How do you grip a surface where greasy side chains sit right beside charged ones? Our site, on a bacterial molybdopterin synthase sulfur carrier subunit, has a tryptophan and other nonpolar residues among acids, lysines and polar loops. A binder has to cover the first kind without denying the second their polar partners.

Here is the target: MKIKLRFFGQLRDLTKRDEIELEVQNKTTVGDLIWLVGERFPQLREHLKVVSFAVDNEYATKDSELKDGNEVGLLPPISGGSHG

And here is our starting nanobody: QVQLQESGGGLVQAGGSLRLSCAASGITLKNNILAWYRQTPGKQRERIAIIFLSGRITYVDSVKGRFTISRDDAKNTMYLQMNSLIPEDTAVYYCNLVHFTRFGMEEFWGRGTQVTVSS

A model of the two together, with the target as the first chain:
């Protein structure tokens, strides 16, 4: 099945992409997808420790089963940063 | 405290079999990604088998048809059945667990168990 993966915030900078299309096995979960993203984009692995996941603009859990045509968003936390 | 503890390693003749176990405490194996890795001195760890959250299992080509990963959720233990062993399988074998929180993923490792295959 095909899914669309969207990168937000610093993930866009690290991948140099807004989005990609991925082909995954049927019954792939969100958690499995995130693991596969870490394999495909090793530069993201540290960031994947602190991202939220959305499927079709709704919050998802690691166990959520993906469906063909789903749009998955990787949402890093908003950094409070050095501006205190 | 999360611990992964491997057992079942040792010395075996080529063509023989071993079954490795990985017992988990402080976390359940269910609902996590599980894997076996191996490492020879001077080389990077190689992932040889993985069970995804979906239940799908994959192997690297060098072990396909010879090794079988499995788990027993009631015993909170993962296994690696290794058949038709060859000297190239000599390595330290590690179990690995990837756990997902609402805020990302965490990775846990066992201490490793030595497998030595003599010709």
């Amino acid at each position: 099945m095909k899914i669309k993966l969207r990168f937000f915030g610093q993930l866009r900078d690290l991948t140099k992409r807004d989005e990609i299309e991925l082909e995954v096995q049927n019954k792939t979960t969100v958690g499995d997808l995130i693991w596969l993203v870490g394999e495909r984009f090793p530069q993201l692995r540290e960031h994947l420790k602190v991202v939220s996941f959305a499927v079709d603009n709704e919050y998802a859990t690691k166990d959520s089963e993906l469906k063909d045509g789903n749009e998955v968003g990787l949402l890093p936390p908003i950094s409070g940063g050095s501006h205190g | 405290q999360v611990q992964l503890q491997e057992s079942g390693g040792g010395l075996v003749q080529a063509g023989g079999s071993l079954r490795l176990s990985c017992a988990a405490s402080g976390i359940t194996l269910k609902n996590n990604i599980l894997a076996w890795y191996r490492q020879t001195p001077g080389k990077q760890r190689e992932r040889i088998a993985i069970i995804f959250l979906s239940g799908r299992i994959t192997y690297v080509d060098s072990v396909k048809g010879r090794f079988t990963i499995s788990r027993d959720d009631a015993k909170n233990t993962m296994y690696l059945q290794m058949n038709s062993l060859i000297p190239e399988d000599t390595a330290v074998y590690y179990c690995n667990l990837v756990h997902f929180t609402r805020f990302g993923m965490e990775e846990f490792w066992g201490r490793g168990t030595q497998v030595t295959v003599s010709s």

Residues are numbered sequentially along each chain, with no antibody scheme. Every structure and outcome is computed from modelled interfaces, and none is measured. Each candidate mutates the best binder so far, which we call the parent.

## Candidate 1

We begin with E106H in CDR3, where the glutamate has no steady contact with the target. Next to the parent, this variant is predicted to bind better, so we keep it. H106 rests against the target's K49, and binder M105 reaches the target's W35, although binder F52 loses the target's L36. A ring may give the lysine's long hydrocarbon stem a surface to lie on.

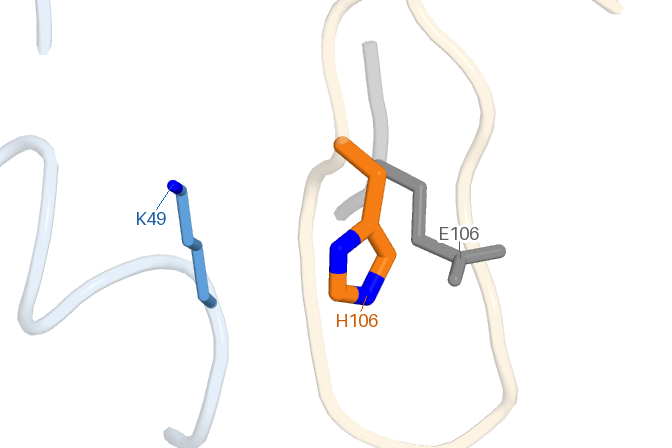
E106H beside the target's K49, with the old side chain gray, the new one orange and target residues blue. Dashes in these pictures mark polar contacts in a single prediction; the discussion ignores those that don't recur across predictions.

## Candidate 2

Next is F100V, also in CDR3, replacing a ring that lies against the target's G31, I34 and K62. According to the prediction, the binder gets worse at holding the target. The model cannot place it reliably. Perhaps, with its present neighbours, valine leaves too much of that patch uncovered.

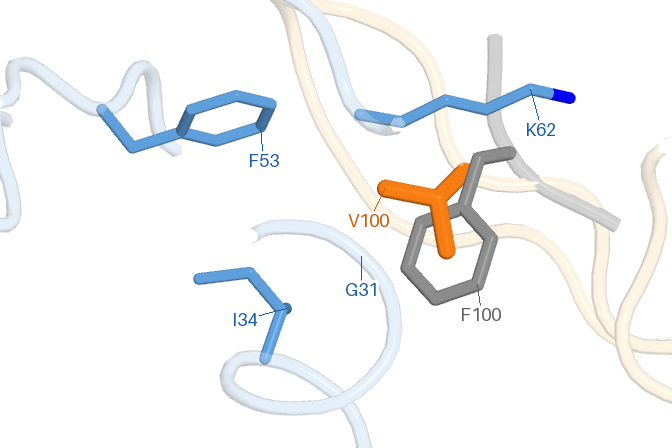
F100V with the target's G31, I34, F53 and K62.

## Candidate 3

Now F100V comes with R56Q, H99Q and R102P. Besides the contacts of F100, R56 in CDR2 leans on the target's Q25, H99 has no steady partner, and R102 grazes the target's F53. Predicted binding is severely impaired, and no trustworthy pose emerges. F100V may contribute, but we cannot apportion the blame.

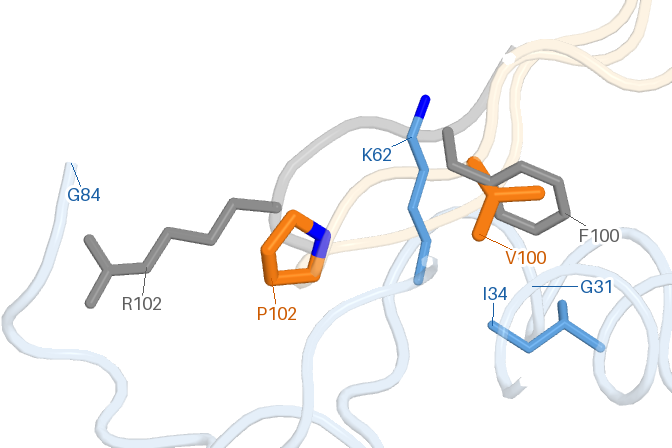
F100V and R102P with the target's G31, I34, K62 and G84.

## Candidate 4

I33L swaps isomers in CDR1, where the isoleucine sits against the target's W35. The modelled variant engages the target less strongly than the parent does. Leucine still meets W35, and binder G104 gains a backbone hydrogen bond to the target's V51, but binder F100 loses the target's I34. Moving the branch point may disturb the packing nearby.

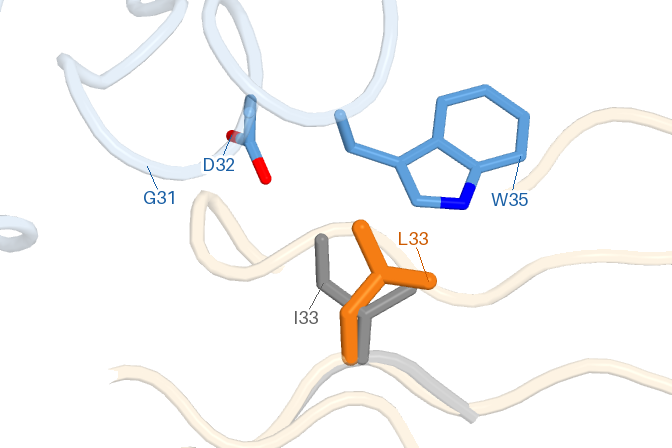
I33L with the target's G31, D32 and W35.

## Candidate 5

Take L53N in CDR2. This leucine nestles against the target's G31, D32 and K62, and its backbone hydrogen-bonds to D32. Beside the parent, the variant is predicted to bind far worse, and its position becomes uncertain. Asparagine is similar in size, so the likely problem is polarity: burying an amide costs it its water.

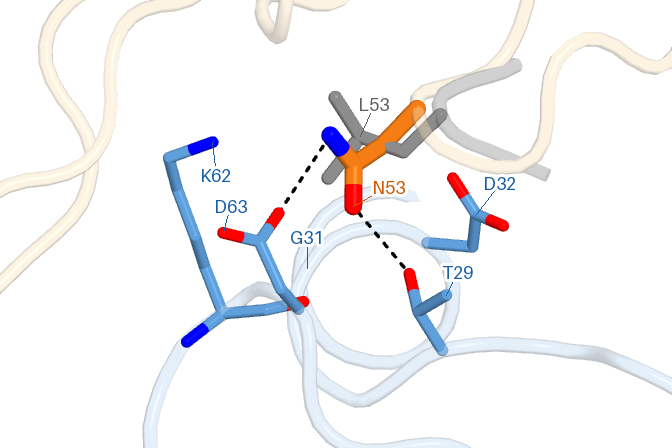
L53N with the target's T29, G31, D32, K62 and D63.

## Candidate 6

Here we combine I33V, F52T, F100L and F103H. I33 touches the target's W35, F52 its D32 and W35, and F100 its G31, I34 and K62, while F103 pairs backbones with its V50 and V51. The prediction makes this binder much worse at holding the target. No clear arrangement survives, plausibly because so much nonpolar surface goes at once.

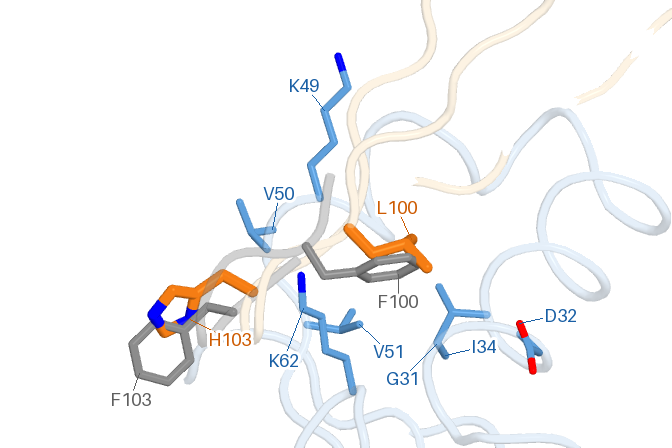
F103H and F100L with the target's G31, I34, K49, V50, V51 and K62.

## Candidate 7

Consider K30R, R56Q and V98A, one in each CDR. K30 has no steady contact, R56 leans on the target's Q25, and V98 on its W35. Computed binding is greatly improved, and this becomes the parent.

Q56 still touches Q25 and now hydrogen-bonds to it and to the backbone of the target's N26. R30 finds no partner, and A98 only brushes W35. Binder F52 regains the target's L36, while binder N31 loses its hydrogen bond to the target's K62 and binder M105 its packing against the target's L48. An amide, both donor and acceptor, seems well suited to this polar loop, but the three mutations share the credit.

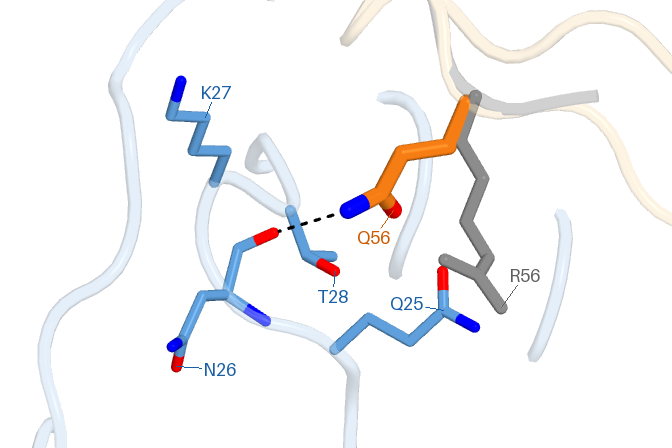
R56Q with the target's Q25, N26, K27 and T28.

## Candidate 8

We turn to S54G, F100M and G104N. S54 hydrogen-bonds to the target's D32 through both backbone and side chain, F100 covers its usual patch, and G104 skims the target's L48 to V51 and F53. In the model, this variant engages far less strongly than the parent, with no dependable pose. Losing the hydroxyl, losing the ring or crowding the glycine's place could each contribute.

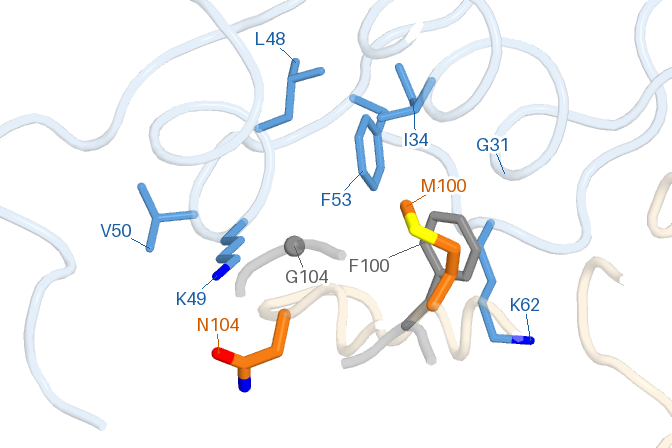
F100M and G104N with the target's G31, I34, L48, K49, V50, F53 and K62.

## Candidate 9

What about F52R, L53H and F103D? F52 lies across the target's D32, W35 and L36, L53 meets its G31, D32 and K62, and F103 pairs backbones with its V50. The variant is expected to bind far worse than the parent. It docks differently, with R52 forming a salt bridge to the target's D56 and H53 hydrogen-bonding to the target's E71. These polar replacements probably no longer suit the original site.

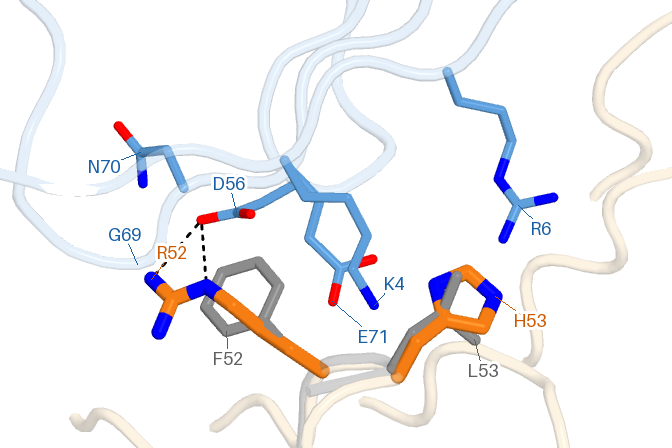
F52R and L53H with the target's D56, G69 and E71, the old binder laid onto the new pose.

## Candidate 10

F52I, S54G, Q56N and A98G all shrink side chains. F52 covers the target's D32, W35 and L36, S54 bonds to its D32, Q56 bonds to its Q25 and N26, and A98 brushes its W35. By the prediction, the binder's hold is much worse. The model settles on no pose, perhaps because the shorter residues cannot reach their partners.

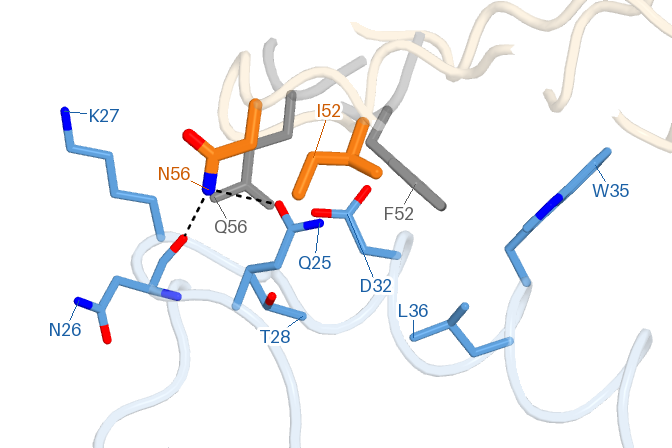
Q56N and F52I with the target's Q25, N26, D32, W35 and L36.

## Candidate 11

Now we try I33P, F100V and F103Y, at residues that meet the target's W35, its G31, I34 and K62, and its V50 backbone, respectively. Modelled binding is badly impaired, and the placement is unreliable. Proline may distort CDR1, though this candidate cannot isolate that.

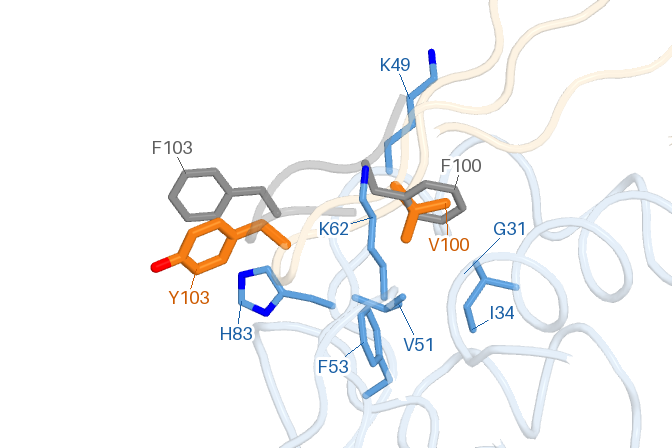
F103Y and F100V with the target's G31, I34, K49, V51, F53 and K62.

## Candidate 12

Next come I33L, Q56Y, R102V and M105R. I33 touches the target's W35, Q56 bonds to its Q25 and N26, and R102 grazes its V51. M105 lies against the target's I34 and W35 and pairs backbones with its L48. The variant is computed to engage far less strongly than the parent, without a convincing pose. A charge in methionine's greasy niche is one suspect among several.

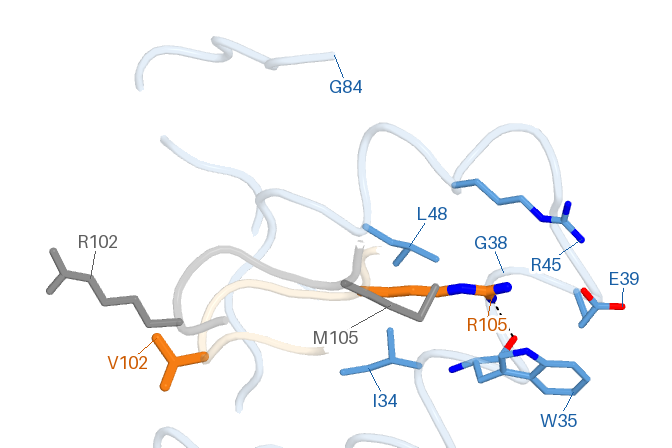
M105R and R102V with the target's I34, W35, E39, L48 and G84.

## Candidate 13

I33K, L53Q, S54N and F103K alter the contact with the target's W35, two residues that hold its D32, and the backbone link to its V50. Against the parent, we predict far worse binding. The model offers no firm position, and trading three hydrophobic side chains for polar or charged ones is a likely cause.

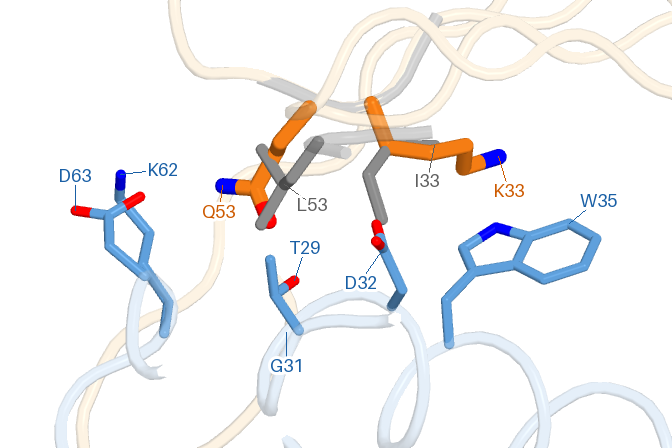
L53Q and I33K with the target's G31, D32, W35 and K62, the variant laid onto the earlier design's pose.

## Candidate 14

Here are Q56M, A98V, F100I and F103Y. Q56 bonds to the target's Q25 and N26, A98 brushes its W35, F100 covers its G31, I34 and K62, and F103 bonds to its V50. The prediction leaves the binder much worse at holding the target.

V98 meets W35, and I100 touches the target's G31, F53 and K62. But M56 cannot make the amide's hydrogen bonds, Y103 loses the V50 bond, and binder H106 leaves the target's K49. Apparently the new contacts do not repay such losses.

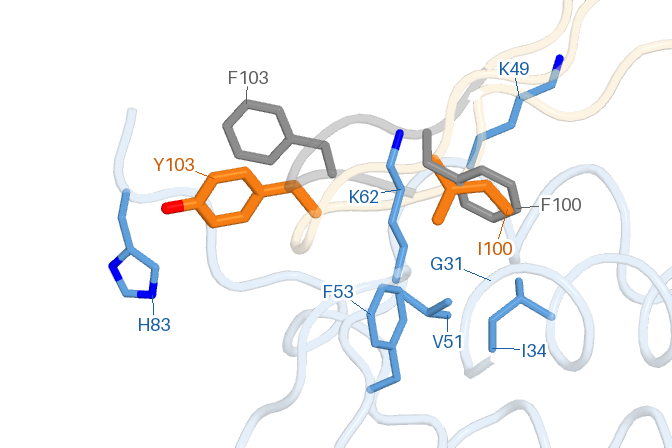
F100I and F103Y with the target's G31, I34, K49, V51, F53 and K62.

## Candidate 15

We now combine N31G, F100V and F103S. N31 in CDR1 grazes the target's K62, F100 covers its G31, I34 and K62, and F103 bonds to its V50. Predicted binding is roughly preserved, and the parent stays.

The binder's new G31 makes a backbone hydrogen bond to K62, V100 keeps the target's G31 and K62, and binder G104 pairs with the target's V51. The V50 bond goes, as does the side-chain bond from binder S54 to the target's D32. Gains and losses seem to cancel, and valine can evidently fit at 100 in some company.

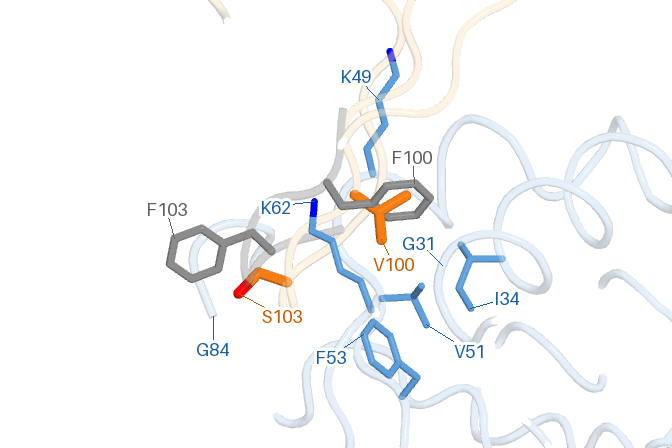
F103S and F100V with the target's G31, I34, K49, V51, F53 and K62.

## Candidate 16

Q56E puts an acid in place of the amide that bonds to the target's Q25 and N26. The modelled variant engages less strongly than the parent. E56 still touches Q25, but both hydrogen bonds vanish, along with binder S54's side-chain bond to the target's D32. Glutamate has nearly the same shape, so its charge or its inability to donate a hydrogen bond probably matters.

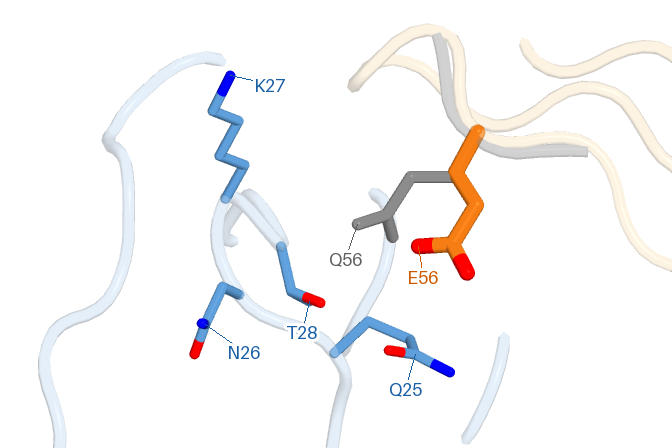
Q56E with the target's Q25, N26, K27 and T28.

## Candidate 17

Take L29V, N31G, F100V and R102P. L29 has no steady contact, N31 grazes the target's K62, F100 covers its G31, I34 and K62, and R102 grazes its V51. Next to the parent, this variant is predicted to bind better, so we carry all four forward.

V29 finds no partner, and V100 touches the target's G31 and K62. Backbone hydrogen bonds now join binder G31, P102 and G104 to the target's K62, S52 and V51, respectively. Proline may steady CDR3, and glycine may make room for the K62 bond. Both candidates that tolerate F100V carry N31G, which suggests cooperation without proving it.

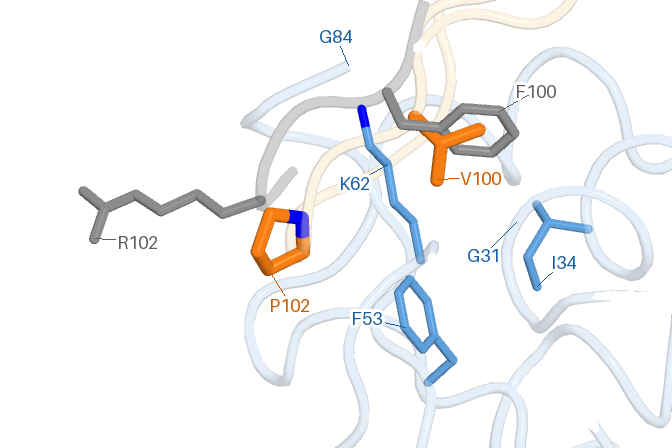
F100V and R102P with the target's G31, I34, F53, K62 and G84.

## Candidate 18

I50Y enlarges a CDR2 residue that rests on the target's W35. According to the prediction, the binder becomes far worse at holding the target. It can no longer be placed with confidence, perhaps because tyrosine is too bulky for the space beside the tryptophan.

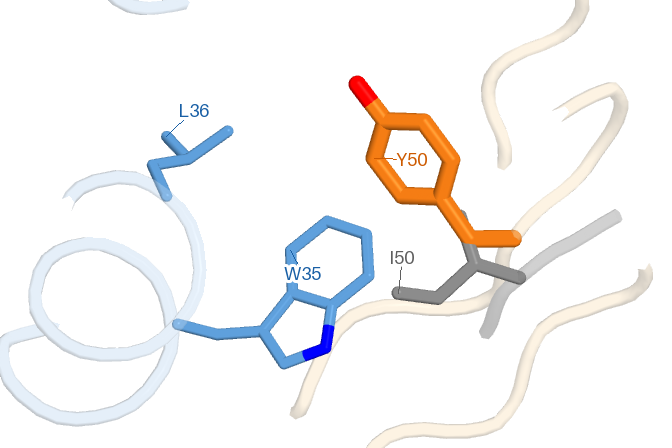
I50Y with the target's W35 and L36.

## What this target wants

Our best design is candidate 17, carrying L29V, K30R, N31G, R56Q, V98A, F100V, R102P and E106H. Its modelled interface is confident, and it is predicted to bind far better than the start.

Here is its sequence: QVQLQESGGGLVQAGGSLRLSCAASGITVRGNILAWYRQTPGKQRERIAIIFLSGQITYVDSVKGRFTISRDDAKNTMYLQMNSLIPEDTAVYYCNLAHVTPFGMHEFWGRGTQVTVSS

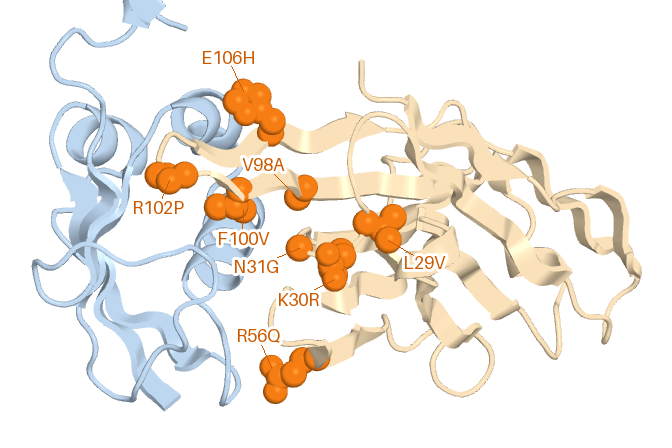
The final complex, with the target pale blue, the binder pale orange and side chains that differ from the start as orange spheres.

The predictions favor a fitted nonpolar collar around the target's W35, made of binder I33, I50, F52 and M105, with framework R47 also touching it and forming a salt bridge to the target's E39. They favor leucine at binder position 53, whose backbone joins that of S54 in holding the target's D32. At the edges, they favor a neutral amide at 56 for the target's N26 backbone and histidine at 106 against its K49.

They also favor backbone hydrogen bonds from CDR3 to the target's L48, V51 and S52, with binder G31, V100 and P102 best adopted together. What they discourage is extra bulk at 50, leucine at 33, a polar residue at 53, an acid at 56, and shrinking F100 to valine on its own.